# Side-chain substitutions in a minibinder against a ricin B lectin domain

The target is a ricin B lectin domain-containing protein from Actinomycetes.

Target sequence: MESWYPQQAAVRIVNRNSGLELGVAGASPDFGGAVVQQSADSSVNHQWQLVAAENGYYKIFNRNSGLVLGINGASTAAGATALQWGDTLTADHLWRVVDAGGGYRKLVNKNSGLVLGVKDGSKTSGAATLQWNDTGTLDHQWSLVQVG

Starting binder sequence: RLSFEGLARLALEIVIEARKINDEAVERLYKKLREEFSSENVWRISIAKAELIDNPEISDEEALRRLREFLRRLLQ

Predicted complex (target, then binder):
């Protein structure tokens, strides 16, 4: 029997407003590492793999840590920050990828129904990401760019 | 190098983690994985867990069997 092996390619997740890449602050390998936008580089810390889950949702794994994109405290509140966490099969680790036009996507959190965005619509490297009400602003929209 | 028993135990721990909502247990497992494997392999193991264990068409018994074989190949 052929060995089972993951076949999905990693992506960079690039903010439409800033052009910066989603990554984990300090390339932390740890639970609770803050997910931020950062200046582009070639590190695996800026590479993510979307893995299909049930009902059209995805888990989004950071290549550096093996952890999933989630929301601090599994909060449903607007403004709750994004972080990486162990895959505990909770709804805040599940994301729907929604067409936003122009080749861009919104990432909608299953737990809250809110979209991933950048704090204050910042264009600064290191700015925090969070979930927010979908206001149609460009910082809520992301390009998924295949690595390689 | 893990024995056949060690691989079986690790595969079982991963399945148990997937069935829990217990942050402490999940964190303890990931700490162990980082001690045993490179970051690239921790990432590969995490993907394998999601694809094998979270797939409702695969029984836990079959997921364990495939995960053990996957882990064996990573260690070669």
């Amino acid at each position: 029997m052929e060995s089972w092996y993951p076949q999905q390619a990693a992506v960079r997740i690039v903010n439409r407003n800033s052009g910066l890449e989603l990554g984990v602050a300090g390339a932390s390998p740890d639970f609770g590492g803050a997910v931020v936008q950062q200046s582009a580089d070639s590190s695996v810390n800026h590479q993510w793999q979307l893995v299909a889950a049930e009902n059209g949702y995805y888990k989004i794994f950071n290549r550096n840590s093996g952890l999933v994109l989630g929301i601090n405290g599994a909060s449903t509140a607007a403004g709750a920050t994004a972080l990486q966490w162990g895959d505990t099969l909770t709804a805040d680790h599940l994301w729907r990828v929604v067409d936003a036009g122009g080749g861009y996507r919104k990432l909608v959190n299953k737990n809250s129904g809110l979209v991933l965005g950048v704090k204050d619509g910042s264009k600064t490297s290191g700015a925090a990401t969070l979930q927010w009400n979908d206001t149609g602003t460009l910082d809520h929209q992301w390009s998924l760019v295949q690595v390689g | 190098r893990l024995s056949f028993e060690g691989l079986a135990r690790l595969a079982l721990e991963i399945v148990i983690e997937a069935r829990k909502i217990n942050d402490e247990a999940v964190e303890r497992l990931y700490k162990k994985l980082r001690e045993e494997f490179s970051s690239e392999n921790v990432w590969r193991i995490s993907i394998a867990k999601a694809e094998l264990i979270d797939n409702p068409e695969i029984s836990d018994e079959e997921a364990l069997r495939r995960l053990r074989e996957f882990l064996r190949r990573l260690l070669q």

All structures and binding effects described here are computed, not measured.

## Helix 3 and the target surface from Arg63 to Asp87

The first trial changes binder Trp43 to Arg and Leu52 to Phe, and it ranks far lower than its parent, the starting design. Both sites lie in helix 3, where Trp43 rests against target Gln49, Arg63 and Gly66, and Leu52 touches target Trp4. The variant cannot be placed reliably. Arginine may be repelled by Arg63, but the pair's effects cannot be separated.

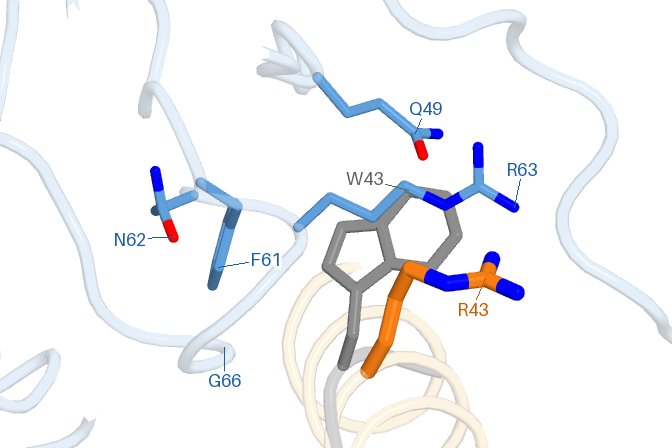
Binder Trp43 to Arg near target Gln49, Phe61 and Arg63, with the old side chain gray, the new one orange and target residues blue. These views use one predicted model apiece and draw its polar contacts as dashes; a bond that most other predictions lack is treated as absent in the text.

Changing Lys49 to Arg in helix 3 leaves the ranking about level. Arginine keeps the salt bridge to target Asp87 and adds a hydrogen bond to its backbone. Either positive side chain seems adequate, and the parent stays.

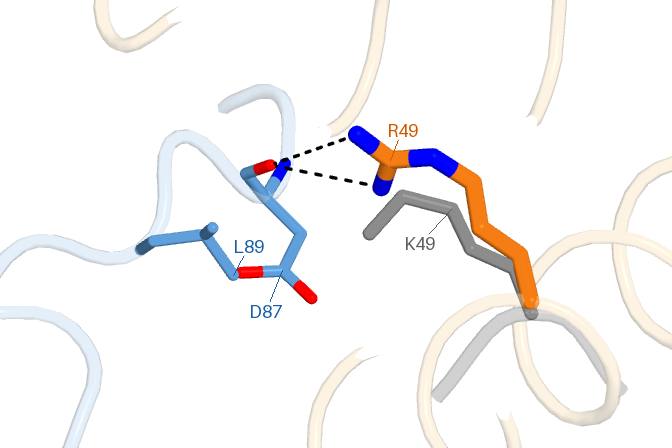
Binder Lys49 to Arg beside target Asp87 and Leu89.

Val42 to Thr with Trp43 to Asp is expected to reduce affinity sharply. Binder Val42 only grazes target Ser65, whereas Trp43 covers a broad patch. No dependable complex emerges, suggesting that a charge complementary to target Arg63 may not make up for the missing ring.

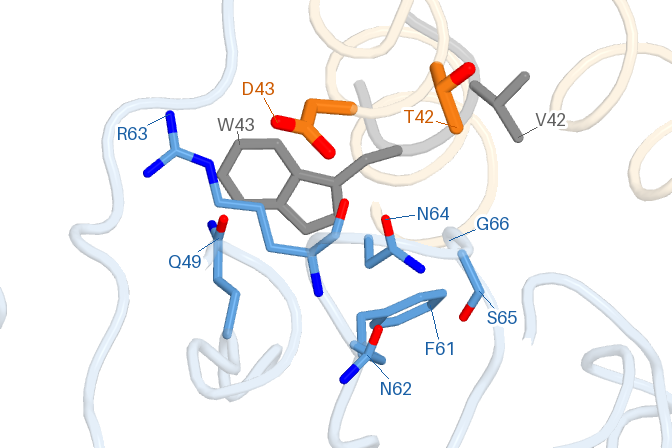
Binder Val42 to Thr and Trp43 to Asp near target Gln49, Arg63, Ser65 and Gly66.

Trp43 to Phe ranks far higher and becomes the parent. The smaller ring retains target Gln49, Arg63 and Gly66 while also reaching Phe61 and Asn62. It probably settles into this patch more snugly than tryptophan does.

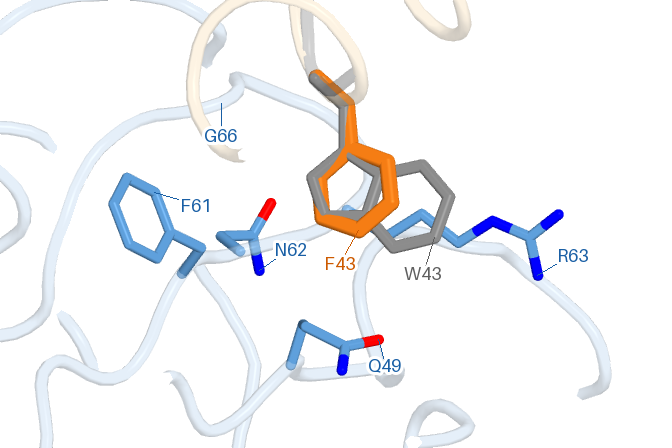
Binder Trp43 to Phe among target Gln49, Phe61, Asn62, Arg63 and Gly66.

Phe43 to Arg is expected to reduce affinity greatly. With the ring gone, the binder has no reliable position on the target. This lone substitution shows that the model rejects arginine here, plausibly because it trades nonpolar contact for a positive charge beside target Arg63.

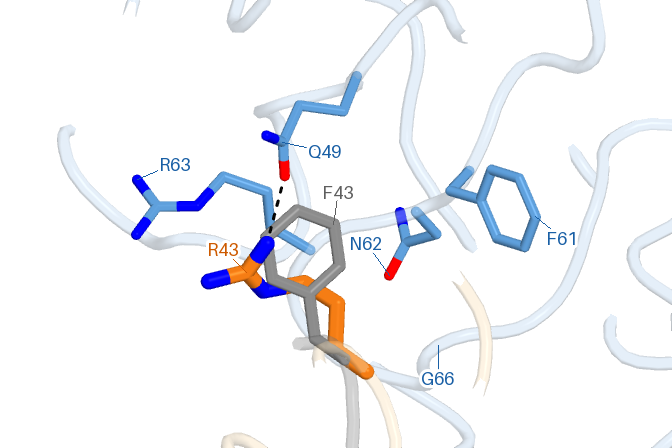
Binder Phe43 to Arg near target Gln49, Phe61 and Arg63.

## The target's N-terminal segment and the patch around Val51

Arg73 to Met, in helix 4, makes little difference to predicted affinity, so the parent stays. Arginine hydrogen-bonds to target Ser3, while methionine finds no lasting partner. That bond appears dispensable.

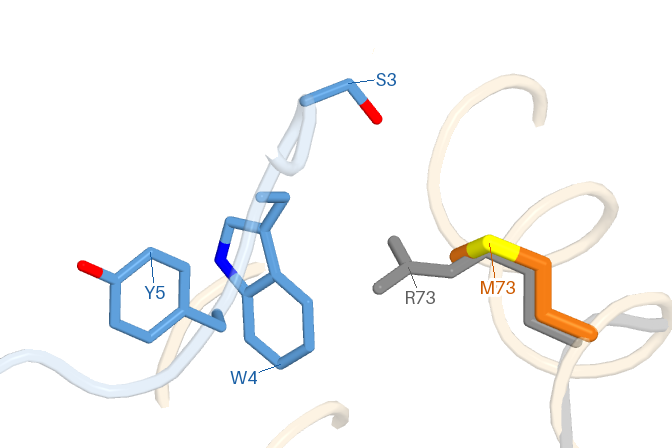
Binder Arg73 to Met near target Ser3, Trp4 and Tyr5.

A trial combining Ile47 to Arg and Phe70 to Met ranks far lower. In the parent, Ile47 of helix 3 nestles against target Trp4, Gln49, Val51 and Phe61, and Phe70 of helix 4 also meets Trp4. The variant's binding mode is uncertain. Burying a charge in this mostly nonpolar patch could be costly, though losing the Phe70 ring may also matter.

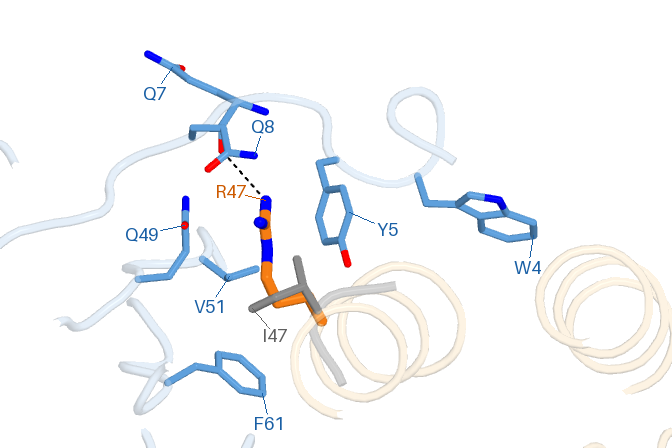
Binder Ile47 to Arg near target Trp4, Gln49, Val51 and Phe61.

With Ile47 to Phe and Asp54 to Ile, the ranking again falls a long way. Binder Asp54 forms a salt bridge with target Lys59 and touches Leu89, although it also sits near the like-charged Asp87. No convincing complex is predicted. Crowding at position 47, loss of the salt bridge, or both could be responsible.

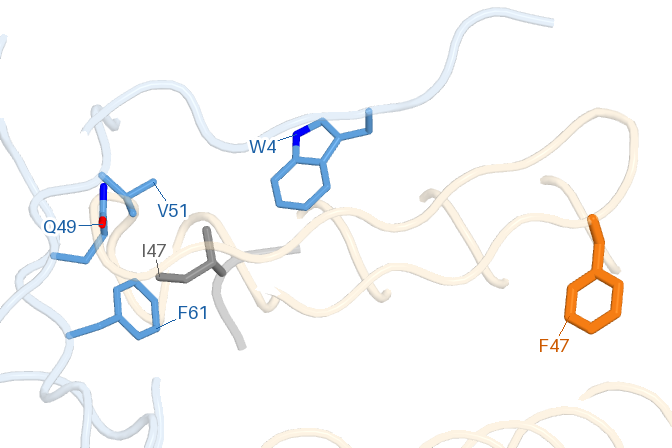
Binder Ile47 to Phe near target Trp4, Val51 and Phe61.

## Helices 2 and 3 around target Phe31 and Phe61

Val26 to Arg with Arg73 to Gln ranks alongside the parent and is not kept. In helix 2, Val26 touches target Phe31, Gly86 and Thr88, of which arginine retains only Phe31. Binder Gln73 preserves the hydrogen bond to target Ser3. Both positions seem fairly tolerant.

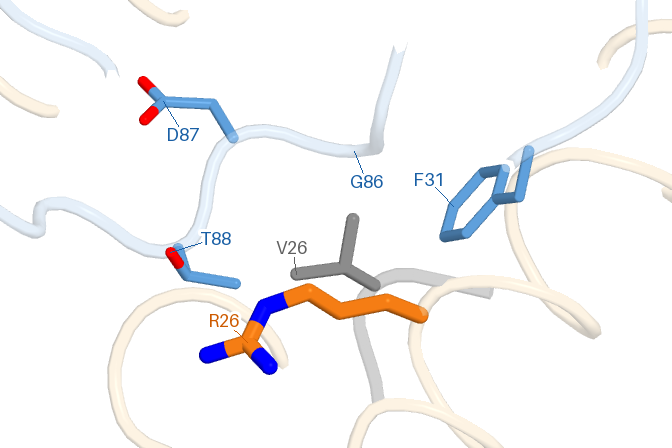
Binder Val26 to Arg near target Phe31, Gly86, Asp87 and Thr88.

Pairing Phe43 to Leu with Leu52 to Ala is expected to reduce affinity substantially. Leucine reaches target Phe61 and Arg63 but gives up Gln49, Asn62 and Gly66, and alanine lets go of target Trp4. The salt bridge from binder Glu40 to target Arg63 also disappears. Either smaller side chain could loosen the seating of helix 3.

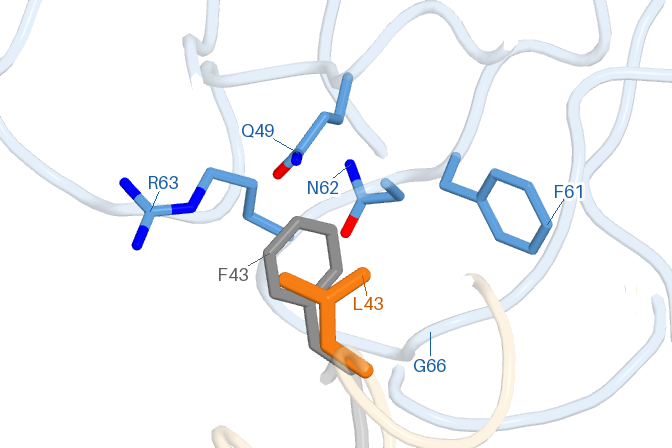
Binder Phe43 to Leu near target Gln49, Phe61, Arg63 and Gly66.

Ile47 to Val leaves predicted affinity essentially unchanged and is not adopted. Valine keeps target Val51 and Phe61, losing Trp4 and Gln49 but picking up Pro6. A compact, branched, nonpolar side chain apparently suffices.

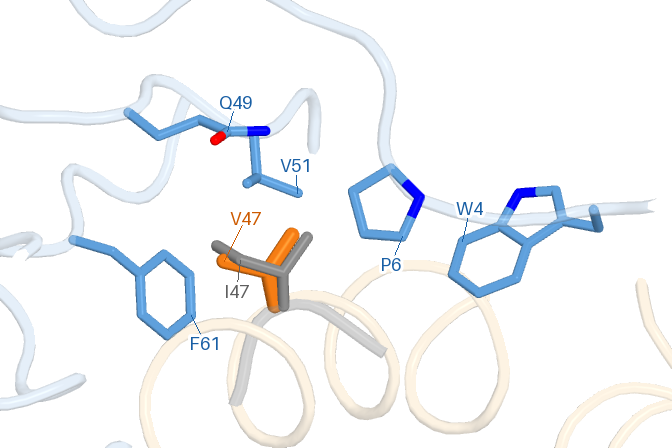
Binder Ile47 to Val near target Pro6, Val51 and Phe61.

Tyr30 to Leu together with Val42 to Leu ranks far below the parent. Tyr30, in helix 2, lies against target Phe31, Gly66 and Leu67 and hydrogen-bonds to the Gly66 backbone, while Val42 just brushes target Ser65. The variant cannot be positioned with confidence. Losing tyrosine's ring and hydroxyl is a likely cause, but extra bulk at position 42 cannot be excluded.

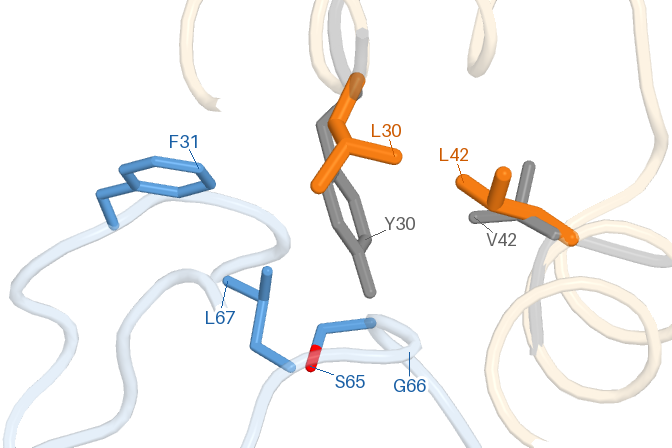
Binder Tyr30 to Leu and Val42 to Leu near target Phe31, Ser65, Gly66 and Leu67.

Val26 to Asn with Asn55 to His is expected to enhance affinity, and both pass into the new parent. Asn26 keeps target Phe31 and trades contact with Gly86 and Thr88 for a hydrogen bond to the Asp87 backbone. Loop position 55 has no persistent target partner before or after. Binder Ile53 gains target Asp87 and Leu89, while Phe43 loses target Phe61 and Asn62. The new hydrogen bond may help, but neither substitution is tested alone.

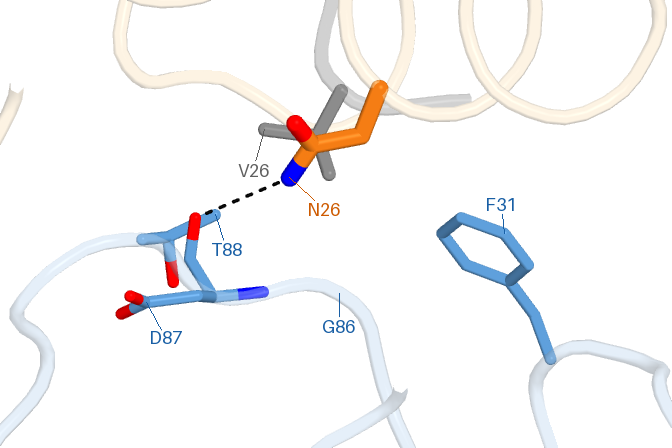
Binder Val26 to Asn near target Phe31, Gly86, Asp87 and Thr88.

Phe43 to Met ranks lower. Methionine still meets target Arg63 and Gly66 but misses Gln49. A flexible chain probably covers this surface less well than a flat ring.

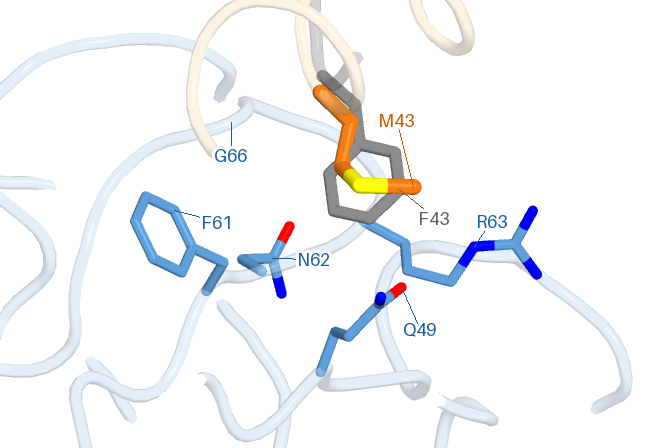
Binder Phe43 to Met near target Gln49, Arg63 and Gly66.

## The end of helix 3 and the edges of the interface

Glu51 to Ala with Ile53 to Arg is expected to reduce affinity. Ala51 keeps target Trp4 and adds Pro6. Where Ile53 touches target Asp87 and Leu89, arginine keeps Leu89 and forms a salt bridge and a backbone hydrogen bond with Asp87. Binder Asp23 loses some contact with target Trp85, but the contacts do not clearly explain the drop.

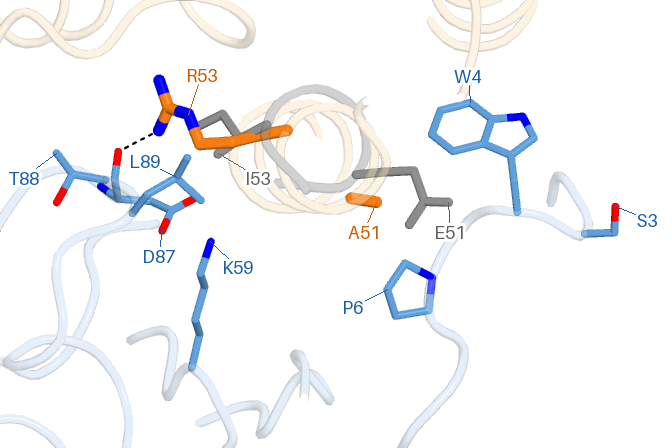
Binder Glu51 to Ala and Ile53 to Arg near target Trp4, Pro6, Asp87 and Leu89.

Ala48 to Gly ranks far lower. Alanine's methyl group touches target Trp4, and without it no trustworthy complex is obtained. Glycine also favors helices less than alanine does, so it may unsettle helix 3 itself.

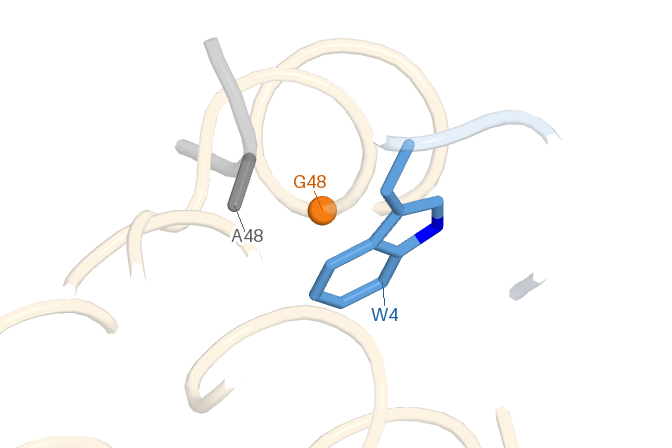
Binder Ala48 to Gly beside target Trp4.

Arg1 to Ser with Glu17 to Ala ranks higher, and both are kept. Neither the binder's N-terminal residue nor this helix 1 site steadily touches the target, before or after. Binder Ile21 shifts from target Thr88 and Leu89 to Thr90, and Tyr30 exchanges its hydrogen bond to the target Gly66 backbone for bonds to the Pro29 and Ser65 backbones. The benefit seems indirect, and its cause is unclear.

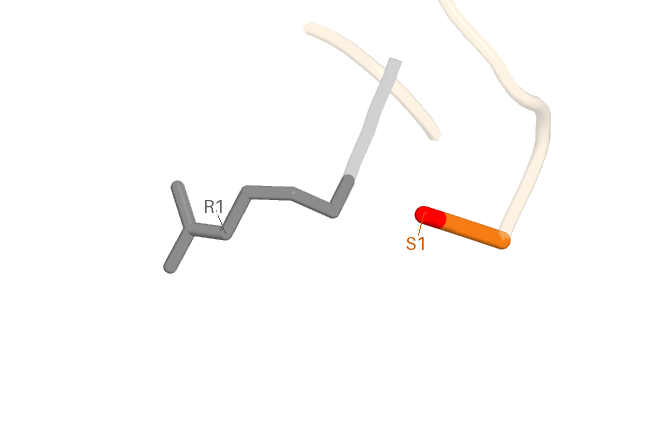
Binder Arg1 to Ser, with no target residue close enough to be drawn.

## What the predictions favor at this interface

The best design carries Arg1 to Ser, Glu17 to Ala, Val26 to Asn, Trp43 to Phe and Asn55 to His. It ranks far higher than the start, and its interface is confidently predicted.

Final binder sequence: SLSFEGLARLALEIVIAARKINDEANERLYKKLREEFSSENVFRISIAKAELIDHPEISDEEALRRLREFLRRLLQ

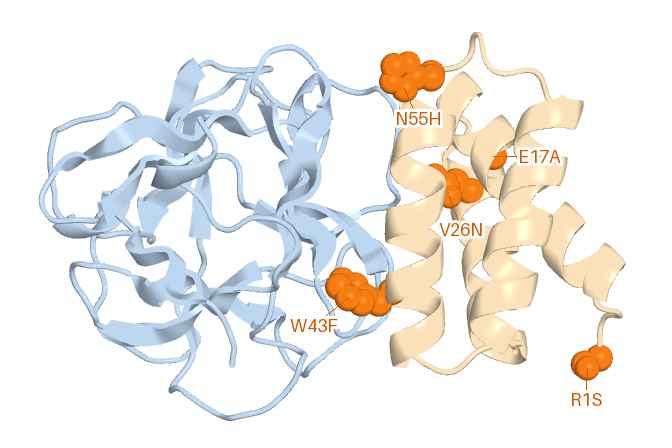
The whole final complex, with the target pale blue, the binder pale orange and side chains that differ from the start as orange spheres.

The predictions favor an aromatic ring at binder position 43, against target Gln49, Arg63 and Gly66, with phenylalanine the best of those tried. Position 47 suits isoleucine or valine over target Val51 and Phe61, and position 48 prefers alanine to glycine. In helix 2, the favored design sets Tyr30 and Asn26 against target Phe31, each also hydrogen-bonding to the target backbone. It retains salt bridges from binder Arg34, Glu40 and Asp54 to target Asp30, Arg63 and Lys59, respectively, though none is tested alone. Binder position 49 accepts lysine or arginine, and position 73 is permissive.

The clearest substitutions to avoid are arginine or methionine at 43 and glycine at 48. Aspartate or leucine at 43, arginine or phenylalanine at 47, and removal of Tyr30 or Asp54 also look unfavorable, although that evidence comes only from paired substitutions.